The surface this nanobody covers on the flagellar protein FliJ of Methylovirgula is helical. Segments far apart in sequence come together there to present a strip of nonpolar side chains, bordered by charged and polar ones.

The target sequence is: MQKRVATLRRMLNVQNDIRRIGELKLAALQRQRASAEATETRLVSYLDENHIYTPGYMKTLADKLQAVGRAKRRFAEQAEEQAKVLLEYRRRAGQVERALETAAEQQRRAEERRDLDAVIEAEMNRKGASLP

The starting nanobody is: QVQLVESGGGLVQPGGSLRLSCAASGIDLSLYAAGWYRQAPGKQRELVARSLTEGLTDYADSVKGRFTISRDNDKSTVYLQMNSLKPEDTAVYYCNILALFPTDSGDYESWGQGTQVTVSS

Numbering runs sequentially along each chain and follows no antibody scheme. All structures and binding outcomes here are computational estimates, and none has been measured.

At the start, the binder's CDR2 lies against target residues D17, I18 and Y89, while CDR3 covers residues between T7 and Q15 and between Q95 and A99. Mutations are always in the binder. Each mutant is compared with the parent, the best design so far, and its mutations are carried forward only if it proves superior.

## A33I and R50N

A33 in CDR1 grazes the target's V14, and R50 in CDR2 forms a salt bridge with D17. Together, A33I and R50N are expected to reduce affinity greatly. No reliable binding mode emerges. Asparagine cannot supply the lost charge and isoleucine may crowd V14, so either could be responsible.

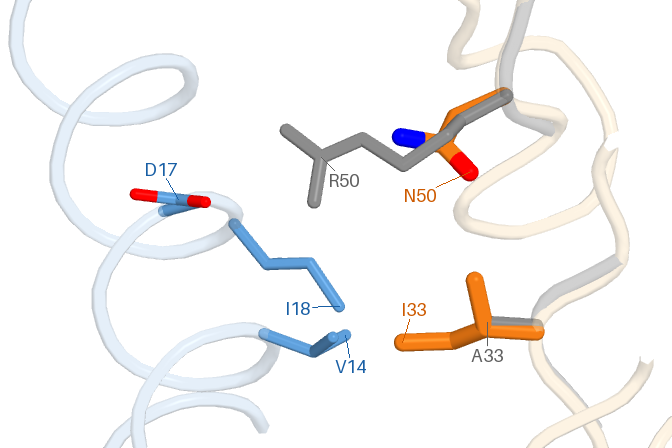
A33I and R50N are overlaid on the parent's pose, with old side chains gray, new ones orange, and target V14, D17 and I18 blue. Only one of the repeated predictions is pictured each time, with dashes for its possible hydrogen bonds; the text counts only contacts that most of the models share.

## A33T and L100R

A33T alters the light contact with target V14, while L100R replaces a CDR3 leucine whose backbone hydrogen-bonds to Q15. The pair is predicted to be tolerated, without gain. T33 packs against V14 and R100 keeps the bond, although binder L98 loses contact with target M11. A main-chain bond can plausibly survive a very different side chain.

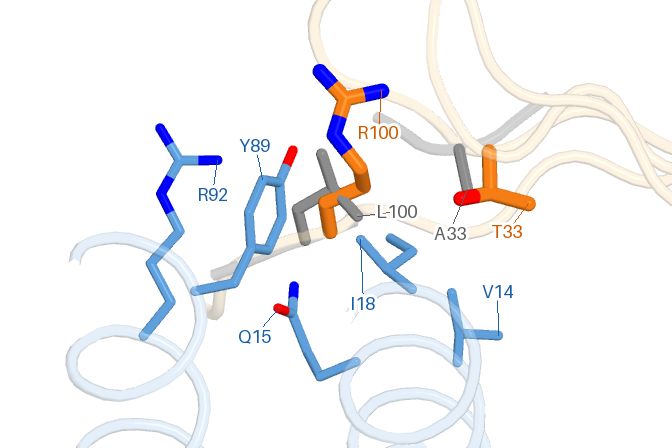
L100R and A33T appear with target V14, Q15, I18, Y89 and R92.

## A99D and L100V

In CDR3, A99D changes a residue that just brushes target M11, and L100V shortens the one bonded to Q15. This mutant is inferior by the score. V100 retains the bond and packs against V14 and Q15, while D99 remains marginal. Despite some new packing elsewhere, binder T53 leaves target I18, binder P102 leaves target V96 and A99, and binder D58 approaches the like-charged target D17. The interface appears to shift unfavorably.

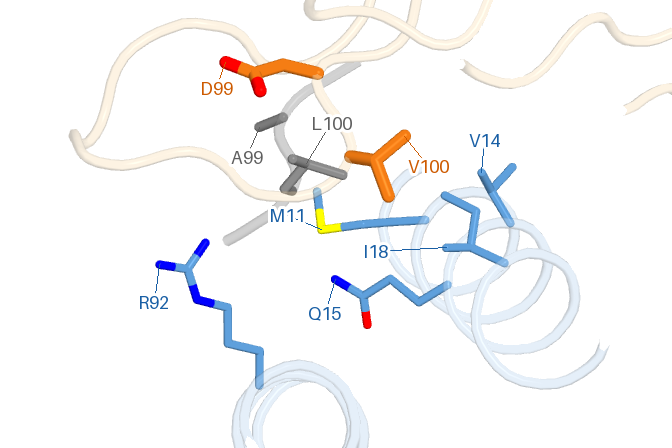
L100V and A99D are shown with target M11, V14, Q15, I18 and R92.

## L56F and L98N

L56F enlarges a CDR2 leucine resting on target I18 and Y89, and L98N puts an amide where a CDR3 leucine meets R10 and M11. The combination is predicted to be severely damaging. The nanobody can no longer be placed with confidence, perhaps because asparagine covers M11 and the aliphatic stem of R10 poorly.

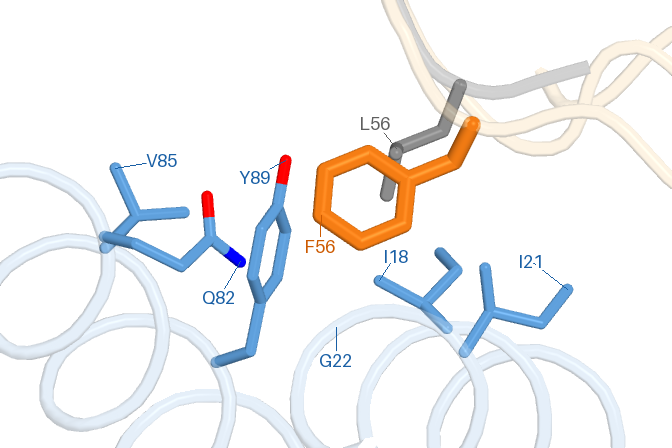
L56F is drawn among target I18, I21, V85 and Y89.

## L56I and Y108F

L56I reshapes the leucine on target I18 and Y89, while Y108F removes the hydroxyl from a CDR3 tyrosine lying across T7, L8 and M11. Predicted binding is essentially unchanged. I56 touches I18 and I21, and F108 keeps the tyrosine's partners and adds R4, suggesting that the hydroxyl contributes little.

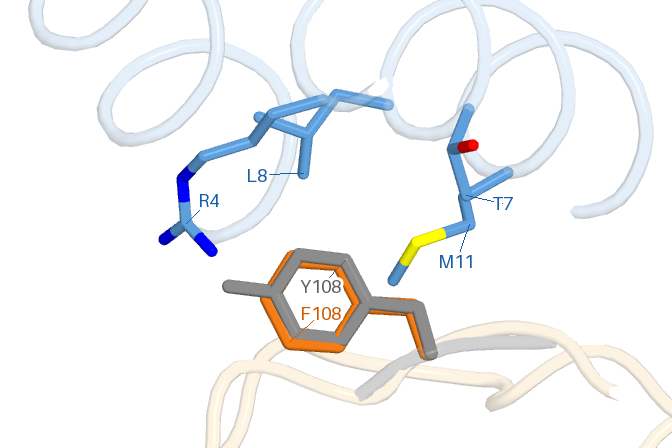
Y108F appears beside target R4, T7, L8 and M11.

## Y108D and E109D

Y108D removes the ring from target T7, L8 and M11, and E109D shortens the acid paired with R10. The mutant scores about level with the parent. D108 forms a salt bridge with R4 and still touches M11, while D109 holds R10 and meets T7. Binder Y37 and N96 also gain hydrogen bonds to R10. These polar contacts may offset the lost aromatic packing.

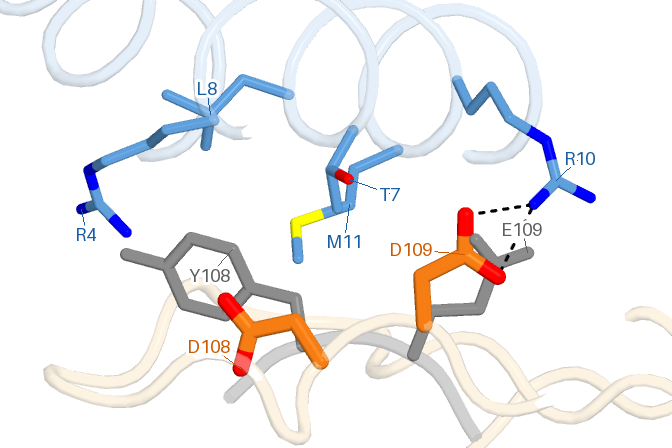
Y108D and E109D are shown with target R4, T7, R10 and M11.

## A33G and T53F

A33G deletes the methyl group near target V14, and T53F places a ring where a CDR2 threonine touches I18. These mutations are predicted to impair binding sharply. With no dependable complex to inspect, the cause is uncertain: glycine may loosen CDR1, or the rigid ring may not fit beside I18.

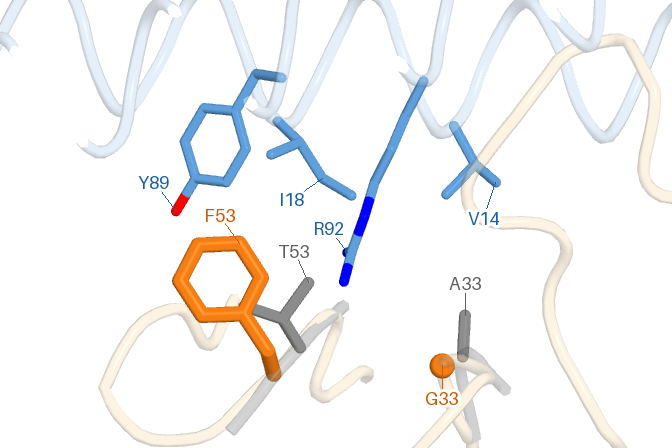
T53F and A33G are overlaid on the parent's pose near target V14, I18, Y89 and R92.

## R50S and L98P

R50S replaces the partner of target D17, and L98P the leucine against R10 and M11. A large loss of affinity is expected. The prediction settles on no clear arrangement. Serine cannot make the salt bridge, and proline could both reduce packing and distort the CDR3 backbone.

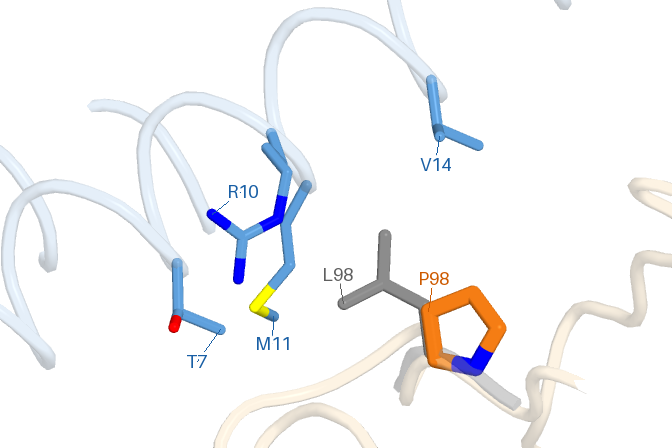
L98P is set on the parent's pose beside target T7, R10, M11 and V14.

## Y108L and E109D

Y108L puts an aliphatic side chain in place of the ring on target T7, L8 and M11, while E109D again shortens the partner of R10. The pair is expected to enhance affinity, and this mutant becomes the parent. L108 packs against T7 and M11, and D109 keeps the salt bridge. Binder Y37 and N96 hydrogen-bond to R10, and binder T103 gains a backbone hydrogen bond with target R4.

Both E109D mutants show the added bonds to R10, so the shorter acid may draw that arginine toward the binder. They differ only at position 108, where leucine outperforms aspartate, probably because it better suits the nonpolar surface of T7 and M11.

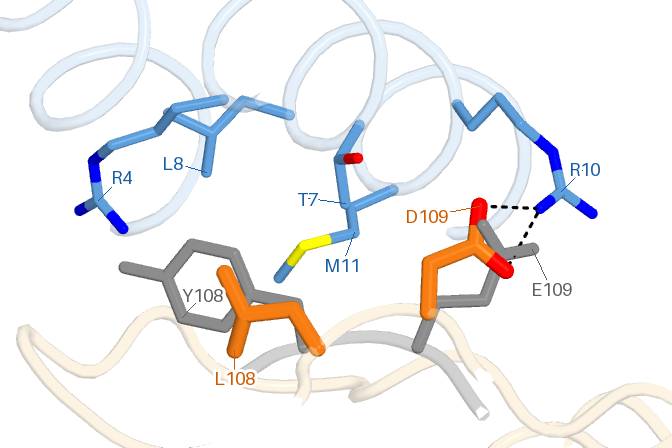
Y108L and E109D are drawn with target R4, T7, R10 and M11.

## L100N and P102V

L100N changes the residue bonded to target Q15, and P102V replaces a proline nestled among target M11, Q95, V96 and A99. By the score, the mutant is far inferior. It has no convincing docked structure. Proline may hold CDR3 in a shape that fits between the helices, although asparagine could share the blame.

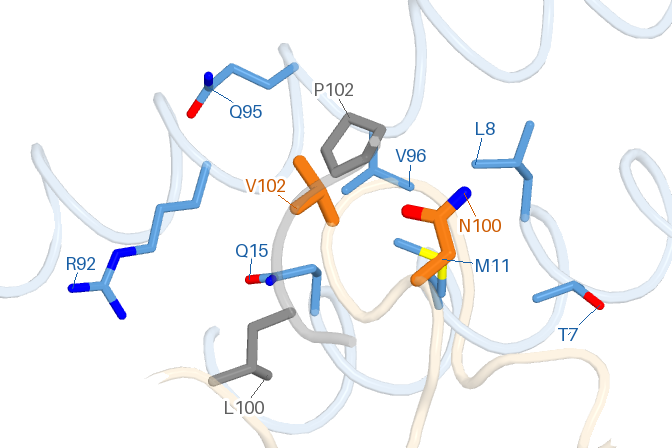
P102V and L100N are overlaid on the parent's pose with target M11, Q15, Q95 and V96.

## L52N and D109T

L52 in CDR2 rests on target I18, and D109 pairs with R10. Introducing L52N and D109T is predicted to be highly damaging. The binding geometry becomes uncertain, plausibly because a hydrophobic contact and a charge pair are given up together.

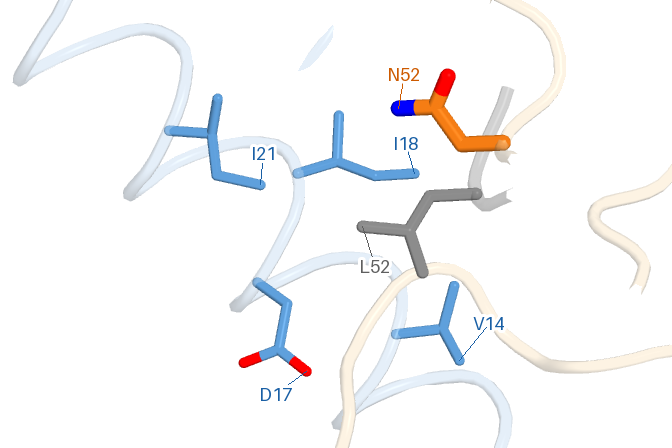
L52N is placed on the parent's pose near target V14, D17, I18 and I21.

## L56F and F101Y

L56F enlarges the leucine now touching target I18 and I21, and F101Y adds a hydroxyl to the CDR3 ring against R92. Expected affinity stays about the same, and neither is kept. F56 additionally reaches Y89, while Y101 hydrogen-bonds to E88 and packs against R92 and Q95. The contacts do not explain the lack of gain. Tolerance of F56 here does point to L98N as the likelier problem in their earlier pairing.

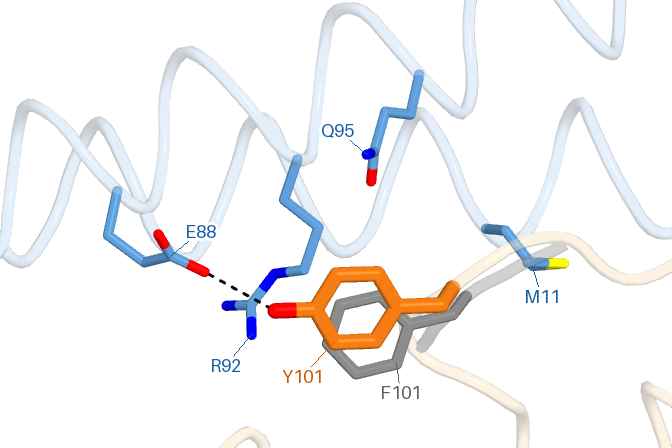
F101Y appears with target M11, E88, R92 and Q95.

## L98W and L108T

Both leucines touch target M11, with L98 also on R10 and L108 on T7. L98W with L108T is predicted to impair binding severely. No trustworthy complex results. Since position 108 has accepted varied side chains, the bulk of tryptophan at 98 is the more probable cause.

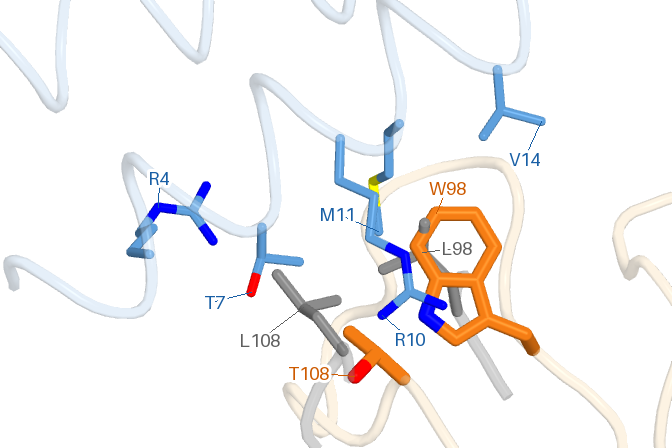
L98W and L108T are shown beside target T7, R10, M11 and V14.

## L56I and F101L

L56I moves the branch point of the side chain on target I18 and I21, and F101L exchanges the ring on R92 for a smaller aliphatic group. The combination is predicted to be advantageous, and both mutations pass into the parent. I56 touches only I21, while L101 packs against R92 and Q95. Leucine may fit the stems of these long polar residues more easily. The earlier L56I mutant was neutral, which hints at F101L as the source, but neither is tested alone.

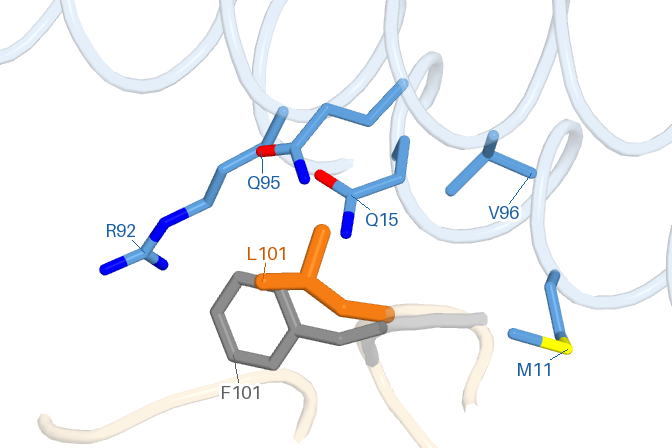
F101L is drawn with target M11, Q15, R92, Q95 and V96.

## L52R and L100M

L52R introduces a charge where leucine meets target I18, and L100M alters the residue bonded to Q15. Affinity is expected to fall steeply. The nanobody finds no well-defined position. Because position 100 has tolerated arginine, the likelier cause is a long, charged side chain against nonpolar I18.

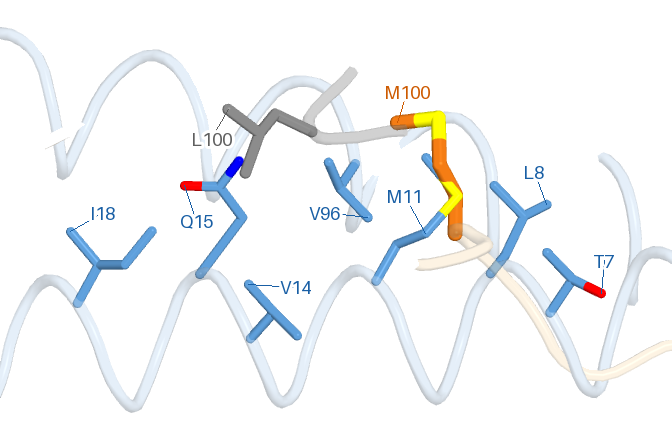
L100M is overlaid on the parent's pose among target M11, V14, Q15 and I18.

## R50K and L98M

R50K changes the base paired with target D17, and L98M the nonpolar residue on R10 and M11. The mutant scores far below the parent. Yet K50 keeps the salt bridge and M98 the packing, and only the bond from binder Y37 to R10 disappears. The contacts scarcely explain so large a drop, which suggests that exact shape matters at one or both positions.

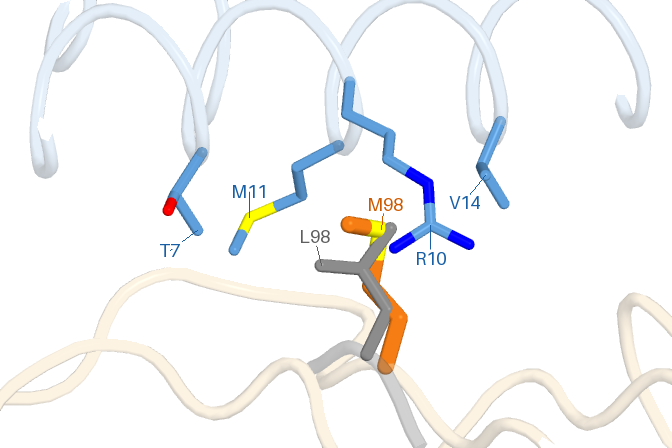
L98M appears beside target T7, R10, M11 and V14.

## R50L and T53M

R50L makes the partner of target D17 nonpolar, and T53M lengthens the residue on I18. This pair is expected to reduce affinity substantially. M53 packs against I18 and Y89, but L50 makes no lasting contact, and binder Y37 loses its bond to R10. The extra packing apparently cannot repay the missing polar interactions.

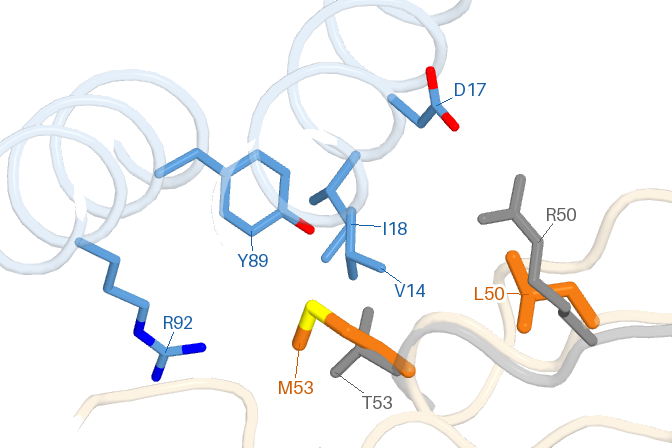
T53M and R50L are shown with target V14, D17, I18 and Y89.

## What the surface favors

The best design carries L56I, F101L, Y108L and E109D. It is predicted to bind better than the start, with moderate confidence in the modelled interface.

Its sequence is: QVQLVESGGGLVQPGGSLRLSCAASGIDLSLYAAGWYRQAPGKQRELVARSLTEGITDYADSVKGRFTISRDNDKSTVYLQMNSLKPEDTAVYYCNILALLPTDSGDLDSWGQGTQVTVSS

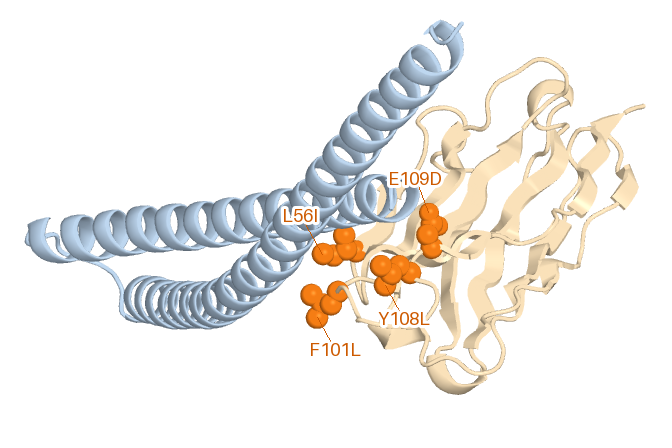
The final complex shows FliJ in pale blue and the nanobody in pale orange, with mutated side chains as orange spheres.

The predictions favor medium-sized aliphatic residues along the helices: binder L52 on target I18, I56 on I21, L98 on R10 and M11, L101 on R92 and Q95, and L108 on T7 and M11. The small T53 also touches I18, P102 fits against target M11, V96 and A99, and the backbone of L100 bonds to Q15. Complementary charges complete the interface, with arginine at 50 facing target D17 and aspartate at 109 facing R10, supported by hydrogen bonds from framework Y37 and from N96.

Because mutations come in pairs, individual costs remain inferences. Still, every mutant that alters R50, L52 or L98 fares far worse, even with conservative replacements at 50 and 98. The predictions favor preserving these residues, treating P102 cautiously, and avoiding polar groups at 52 or added bulk at 98. Positions 56, 101 and 108 offer the most room for variation, and the preferred combinations there are aliphatic rather than aromatic.